Client: The target is a NIPSNAP domain-containing protein from Actinomycetes: MYYEIRRYRTRPGRREEWVRYMEDVVLPFQTSLGMDVTASFTDEEDEDGYVWIRRFEDEAHGKALYEAVYEHDRWKNEIGPAVHGLLLVEESVVTRVTPTPASPLR

The starting nanobody, numbered sequentially along its chain, is: EVQLVESGGGLVQPGGSLRLSCAASGFFLIIHMISWVRQAPGKGLEWIGRIDFAGVLAYNPSLQSLVTISRDNSKNTLYLQMNSLRAEDTATYYCARIDELRKAFDYWGQGTTVTVSS

Here is the predicted structure of the unmutated complex.
């Protein structure tokens, strides 16, 4: 089991719009395909910063969910392009982490 | 163990085409961002392009008309199609995984050599 901590930077001034799109479209879409979304946040020090967290059972589960979401026609033709229009993709950082033994999230 | 193994290099005539492969083991390509890079004899590294988890491609503008990157998730293999090859395309070609936190490549293949010669 592991988590992805995903840090995004929106295009200047687009964070409110991004949060709405994320919550109205991206999260329901990914969750409907089985994605386990742990949390989402806006950055208090970077007005364009956004962070969210996903949980995976193992490598094979991660592969299956990535295929289900990112190879989906709706992602390719609608959601993916919209995401790229709202984010500075070159600023994105994804960190894979595993909970420590006493971590409240397991 | 994380490994990347390039193959498909060889001798090709000018104007020819070649498809390189990069087989990944120890991780799944779809989860990561992978680049193709090359190094001509006596030269530095030249970035060719990359593919991200969503299949979004980015290319070096000077090479964009000559190359196509694709990924086969069922075989965990990345491809580089090269067309209209020229003598200056002679190089060792590598696939490399990006460490997004450190903005650097963390794993490299051994490379496959392409020689364009008449």
């Amino acid at each position: 089991m592991y988590y992805e901590i995903r840090r995004y930077r929106t295009r200047p001034g687009r964070r409110e719009e991004w949060v709405r799109y994320m919550e109205d479209v991206v999260l329901p879409f990914q969750t409907s395909l089985g994605m386990d979304v742990t949390a989402s946040f806006t950055d208090e020090e970077d007005e364009d910063g956004y962070v969210w967290i996903r949980r995976f059972e193992d490598e094979a589960h991660g592969k299956a969910l990535y295929e289900a979401v990112y190879e989906h026609d709706r992602w390719k033709n609608e959601i993916g392009p919209a995401v790229h229009g709202l984010l500075l993709v070159e600023e994105s950082v994804v960190t894979r982490v595993t909970p420590t033994p006493a971590s409240p999230l397991r | 163990e994380v490994q990347l193994v390039e193959s498909g290099g060889g001798l090709v005539q000018p104007g020819g085409s070649l498809r390189l492969s990069c087989a990944a083991s120890g991780f799944f390509l779809i989860i990561h961002m992978i680049s193709w890079v090359r190094q001509a004899p006596g030269k530095g590294l030249e970035w060719i392009g990359r593919i991200d988890f969503a299949g979004v491609l980015a290319y070096n503008p000077s090479l964009q008309s000559l190359v196509t990157i694709s990924r086969d998730n069922s075989k965990n293999t990345l491809y580089l199609q090269m067309n209209s090859l020229r003598a200056e395309d002679t190089a060792t070609y590598y696939c490399a995984r990006i460490d997004e936190l450190r903005k650097a490549f963390d794993y490299w293949g051994q490379g496959t050599t392409v020689t364009v010669s008449s």

Consultant: Every structure and every shift in binding here is a prediction, not a measurement.

Client: What does A54→L in the binder's CDR2 do?

Consultant: It is predicted to boost binding. Alanine touches only target Y70, whereas leucine also reaches W75 and V89, and its backbone hydrogen-bonds to W75. The larger side chain probably fills this hydrophobic patch better. Binder F53 also shifts from target Y66 and Y70 toward R6, Y8 and V89. This mutant becomes the baseline.

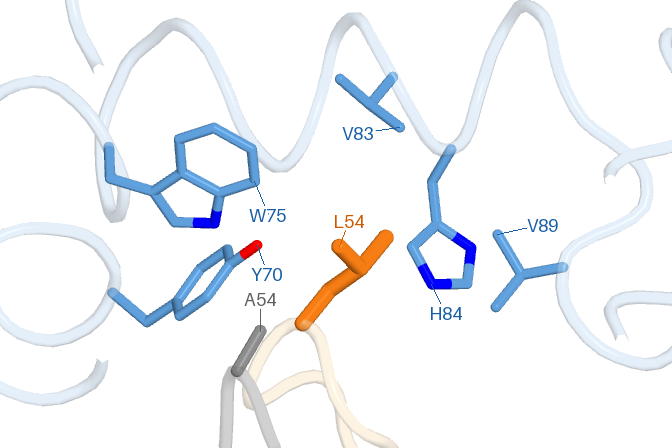
A54→L near target Y70, W75 and V89, with the old side chain gray, the new one orange and target residues blue. In every panel, a dashed line is a polar contact in that particular model; the discussion ignores those that don't recur across predictions.

Client: What about F28→H in CDR1 with E100→M in CDR3?

Consultant: Predicted binding is about the same, so the baseline stays. Histidine keeps phenylalanine's contacts with target E59 and K63. Methionine gives up a hydrogen bond to the target's V94 backbone but adds packing against S92, possibly an even trade.

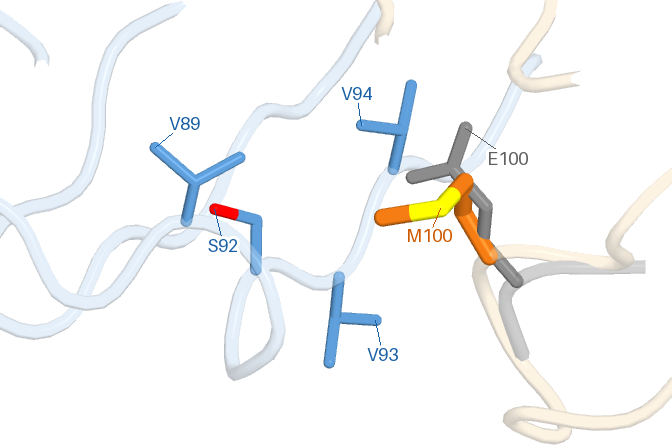
E100→M beside target S92, V93 and V94.

Client: And F27→R in CDR1 with F53→V in CDR2?

Consultant: That is a large predicted loss, and the mutant cannot be placed reliably on the target. In the baseline, F27 only grazes target E59, while F53 rests against R6, Y8, V89 and S92. Valine may be too short there, but either change could be responsible.

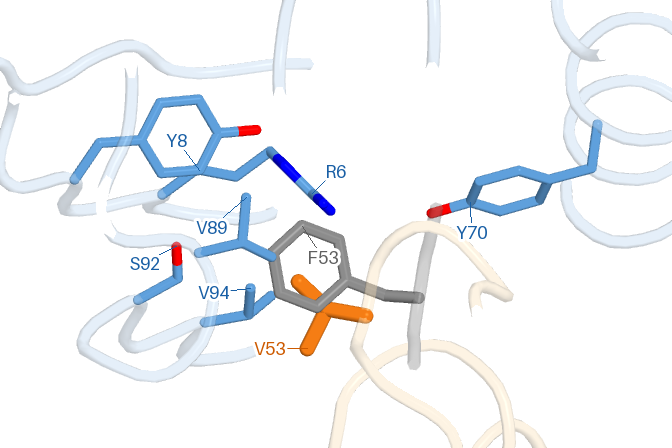
F53→V among target R6, Y8, V89 and S92.

Client: How does I31→F in CDR1 fare?

Consultant: It is predicted to strengthen binding greatly. Isoleucine meets only target Y66, while phenylalanine lies along the helix across E59, G62, K63 and Y66. Glycine has no side chain, so G62 plausibly leaves a hollow that a longer nonpolar group can cover. F31 joins the baseline.

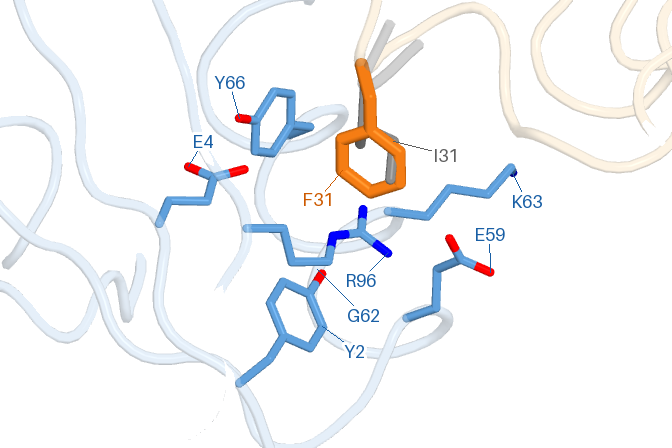
I31→F against target E59, G62, K63 and Y66.

Client: What happens with F53→I?

Consultant: No real difference in binding is expected. The ring packs against target R6, V89, S92 and V94, while isoleucine only brushes these, plus Y66 and Y70. An aromatic ring seems dispensable here, though the baseline keeps F53.

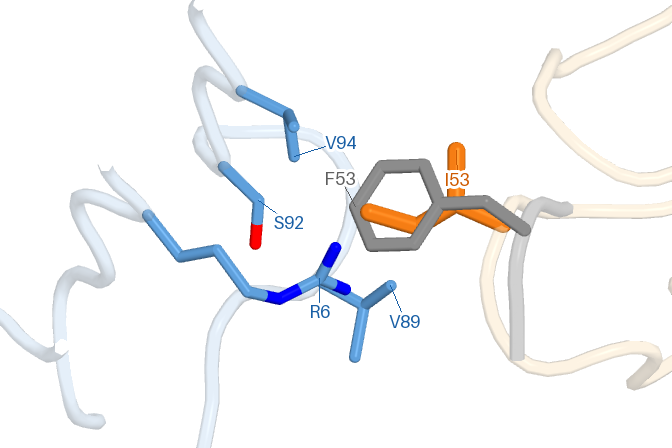
F53→I near target R6, V89, S92 and V94.

Client: What about F31→D with V56→M in CDR2?

Consultant: This mutant is expected to be a far weaker binder, and its bound position is uncertain. Baseline F31 covers the target helix around G62, and V56 touches target G80 and H84. Burying aspartate near target E59 would probably be costly, but methionine's share is unknown.

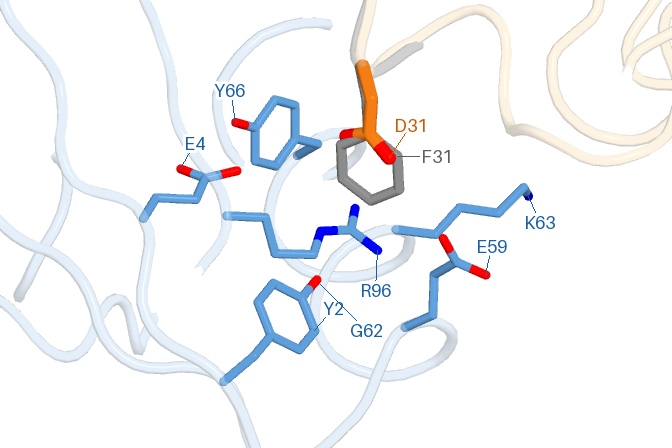
F31→D laid onto the earlier design's pose, near target E59, G62 and Y66.

Client: And D52→I in CDR2?

Consultant: It is computed to be unfavorable. Both side chains touch target V89, but isoleucine cannot make aspartate's hydrogen bond to H84. That loss apparently outweighs gains elsewhere, including a salt bridge from binder R50 to target E90. D52 stays.

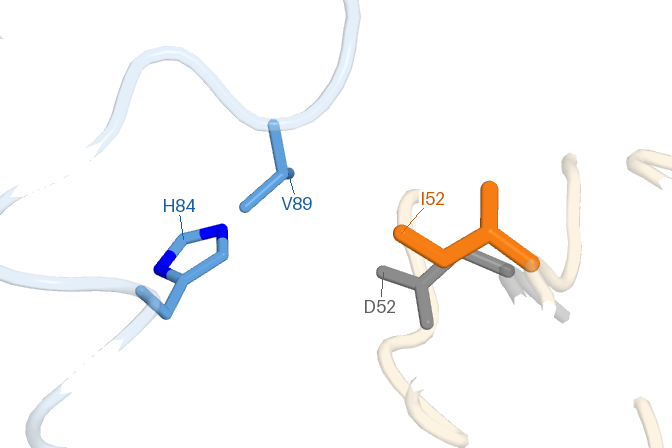
D52→I beside target H84 and V89.

Client: What does I30→R in CDR1 do?

Consultant: It is predicted to diminish binding sharply. Isoleucine sits against target Y66 and E67, and with arginine no dependable complex emerges. A long, charged side chain may fit poorly despite the nearby glutamate, but there are no contacts to confirm this.

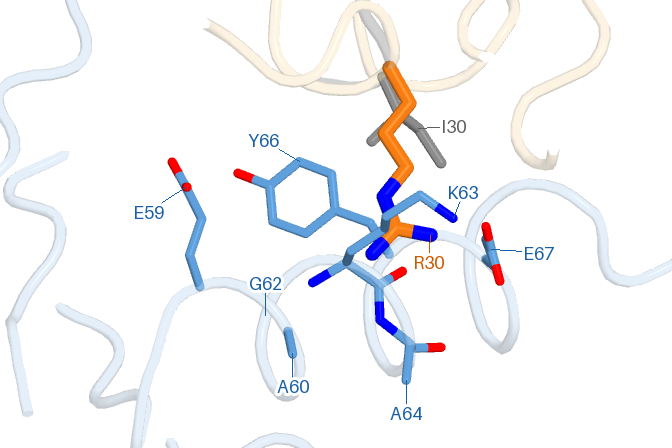
I30→R laid onto the earlier design's pose, near target K63, Y66 and E67.

Client: How about E100→T?

Consultant: That brings a predicted gain and is carried forward. In this baseline, glutamate only skims target S92 and V93. Threonine packs against V93 and hydrogen-bonds to the V94 backbone, while binder K103 gains hydrogen bonds to the backbone of target E91 and S92. A compact, strand-favoring residue may help CDR3 settle along the target strand.

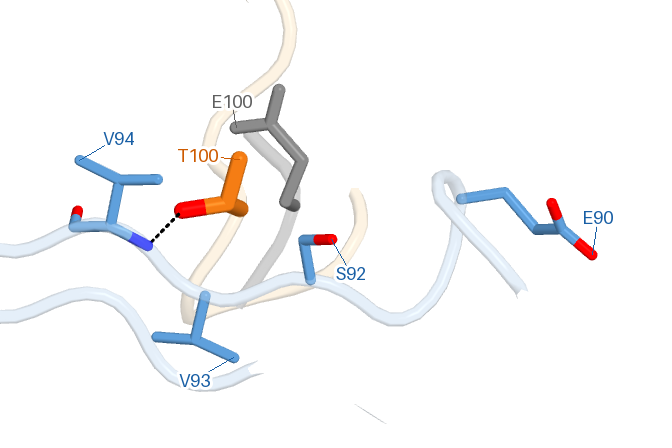
E100→T alongside target S92, V93 and V94.

Client: And its neighbor, L101→R?

Consultant: Computed binding is essentially unchanged, so L101 remains. Arginine touches target V93 as leucine does, presumably through its hydrocarbon stem, although binder T100 loses its own contact with V93.

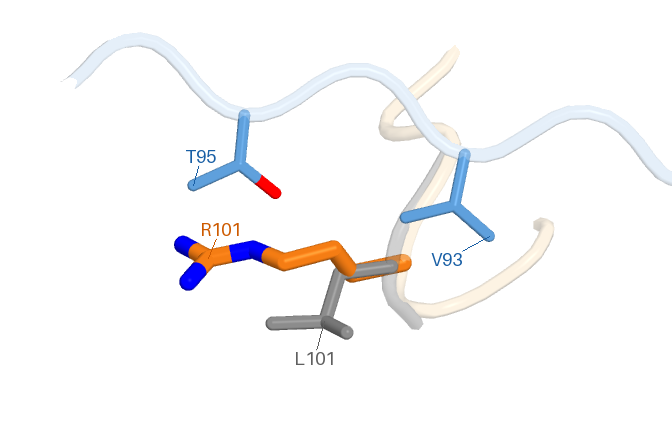
L101→R near target V93 and T95.

Client: What comes of F31→M?

Consultant: It is predicted to leave binding about level. Methionine keeps target G62 and Y66 but drops E59 and K63, suggesting that nonpolar cover of the first two matters most. The baseline retains F31.

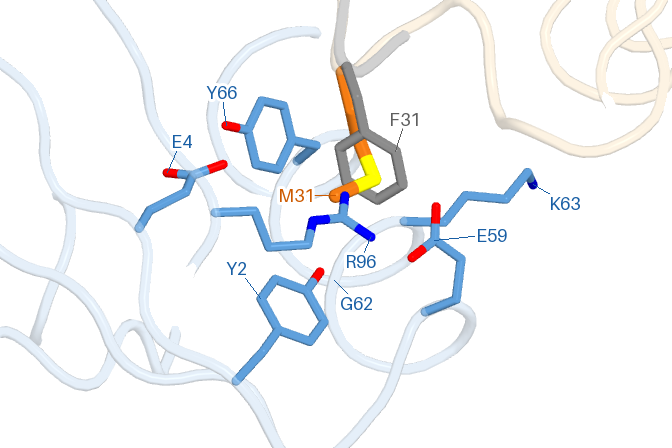
F31→M against target E59, G62, K63 and Y66.

Client: What about F28→D with L101→M?

Consultant: The pair is predicted to weaken binding. Where phenylalanine lies against target E59 and K63, aspartate forms a salt bridge with K63 but brings its negative charge close to E59. Methionine trades leucine's packing on target V93 for glancing contact with V93 and T95. Repulsion, looser packing or both could explain it.

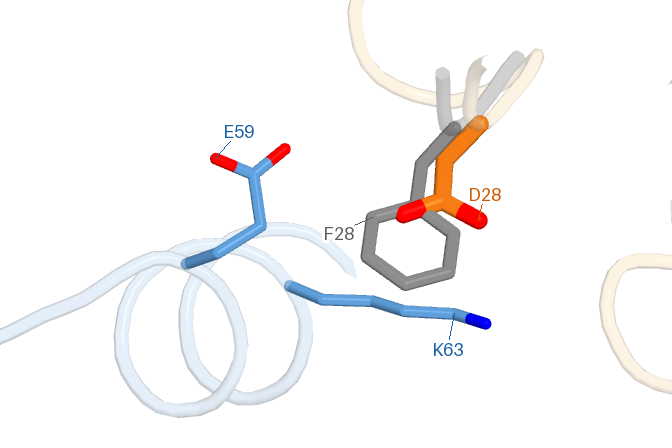
F28→D beside target E59 and K63.

Client: And F28→V with F31→W?

Consultant: Together they are computed to be strongly unfavorable. Valine retains target E59 and K63. Tryptophan loses K63 but reaches target Y2 and R96, while the hydrogen bond from binder framework N73 to target E71 disappears, as does T100's packing on target V93. The bulkier ring may displace the binder, though neither change is isolated.

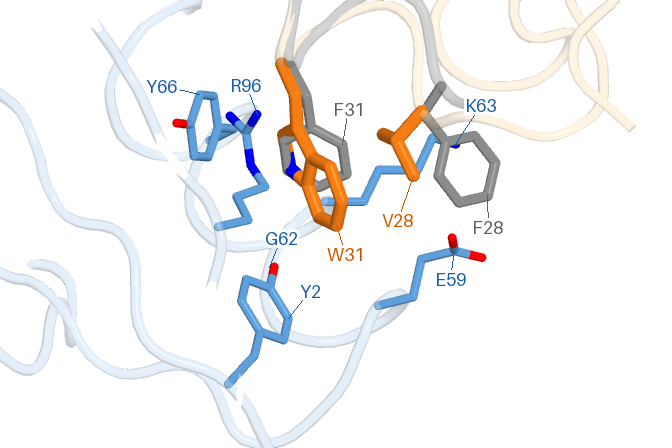
F31→W and F28→V near target Y2, E59, K63, Y66 and R96.

Client: How do L54→M and V56→G fare?

Consultant: This mutant is expected to be a stronger binder and becomes the baseline. Methionine keeps leucine's contacts and adds target V83. Glycine gives up target G80 and scarcely meets H84, while binder R50 gains a salt bridge to target E90. Better filling or a freer loop may help, so the credit belongs to the pair.

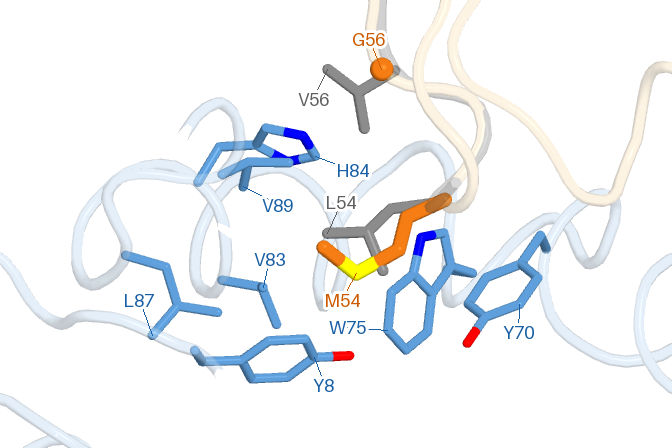
L54→M and V56→G among target Y70, W75, V83, H84 and V89.

Client: What about F28→G with F31→Y?

Consultant: The result is a large predicted loss. Glycine abandons F28's packing against target E59 and K63. Tyrosine keeps F31's contacts and adds hydrogen bonds to E59 and K63, but binder M54 loses target V89. Uncovering part of the helix may contribute.

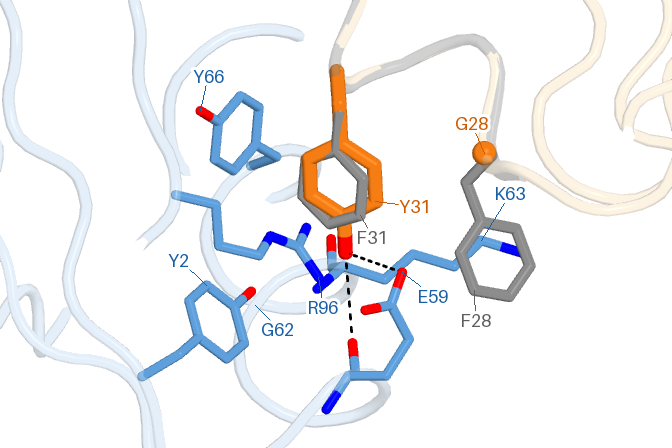
F31→Y and F28→G near target E59, G62, K63 and Y66.

Client: And F31→Y alone?

Consultant: It is predicted to diminish binding, though less severely, implying that F28→G adds harm in the pair. Tyrosine preserves the packing and hydrogen-bonds to target Y2 and the E59 and K63 backbone, while binder M54 again loses target V89. Accommodating the hydroxyl may cost more than those bonds repay. F31 stays.

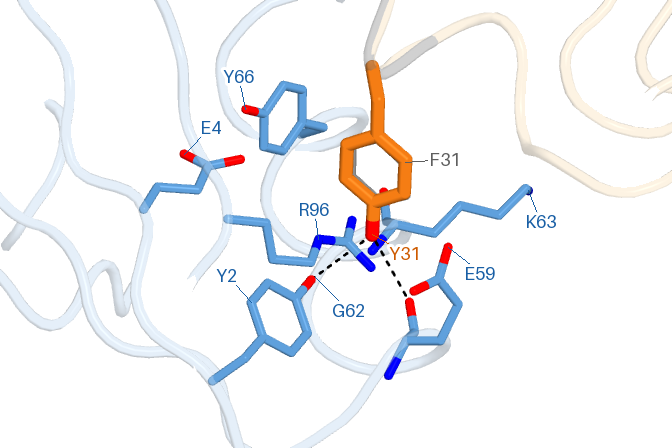
F31→Y beside target Y2, E59, K63 and Y66.

Client: Which design ranks highest overall?

Consultant: The one carrying I31→F, A54→M, V56→G and E100→T. It is expected to be a far stronger binder than the start, with a confidently modelled interface: EVQLVESGGGLVQPGGSLRLSCAASGFFLIFHMISWVRQAPGKGLEWIGRIDFMGGLAYNPSLQSLVTISRDNSKNTLYLQMNSLRAEDTATYYCARIDTLRKAFDYWGQGTTVTVSS

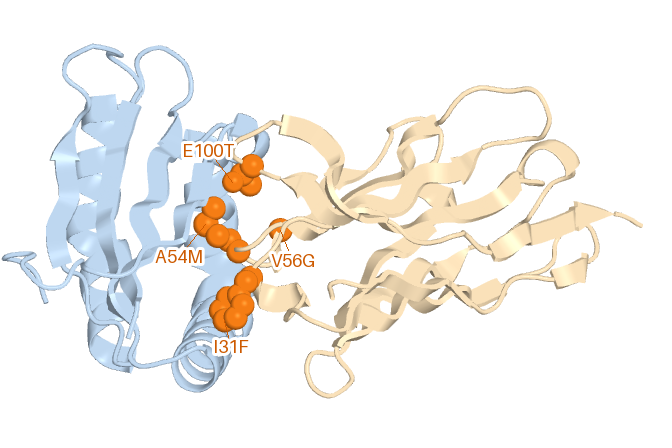
The whole final complex, with the target pale blue, the binder pale orange and side chains that differ from the start as orange spheres.

Client: What does this target want from a binder?

Consultant: The predictions favor nonpolar CDR1 cover of the target helix from E59 to E67, using binder F28, I30 and phenylalanine or methionine at 31. In CDR2, they favor a long hydrophobic residue at 54 against target Y70, W75 and V89, best as methionine paired with G56. Binder 53 accepts phenylalanine or isoleucine, and D52 supplies a hydrogen bond to target H84. In CDR3, they favor threonine at 100 along target V93 and V94, while 101 accepts leucine or arginine.

They disfavor arginine at binder 30, isoleucine or tyrosine at 31, isoleucine at 52 and probably glycine at 28. Aspartate at 28 or 31, tryptophan at 31 and valine at 53 are also suspect, though each appears only alongside another change.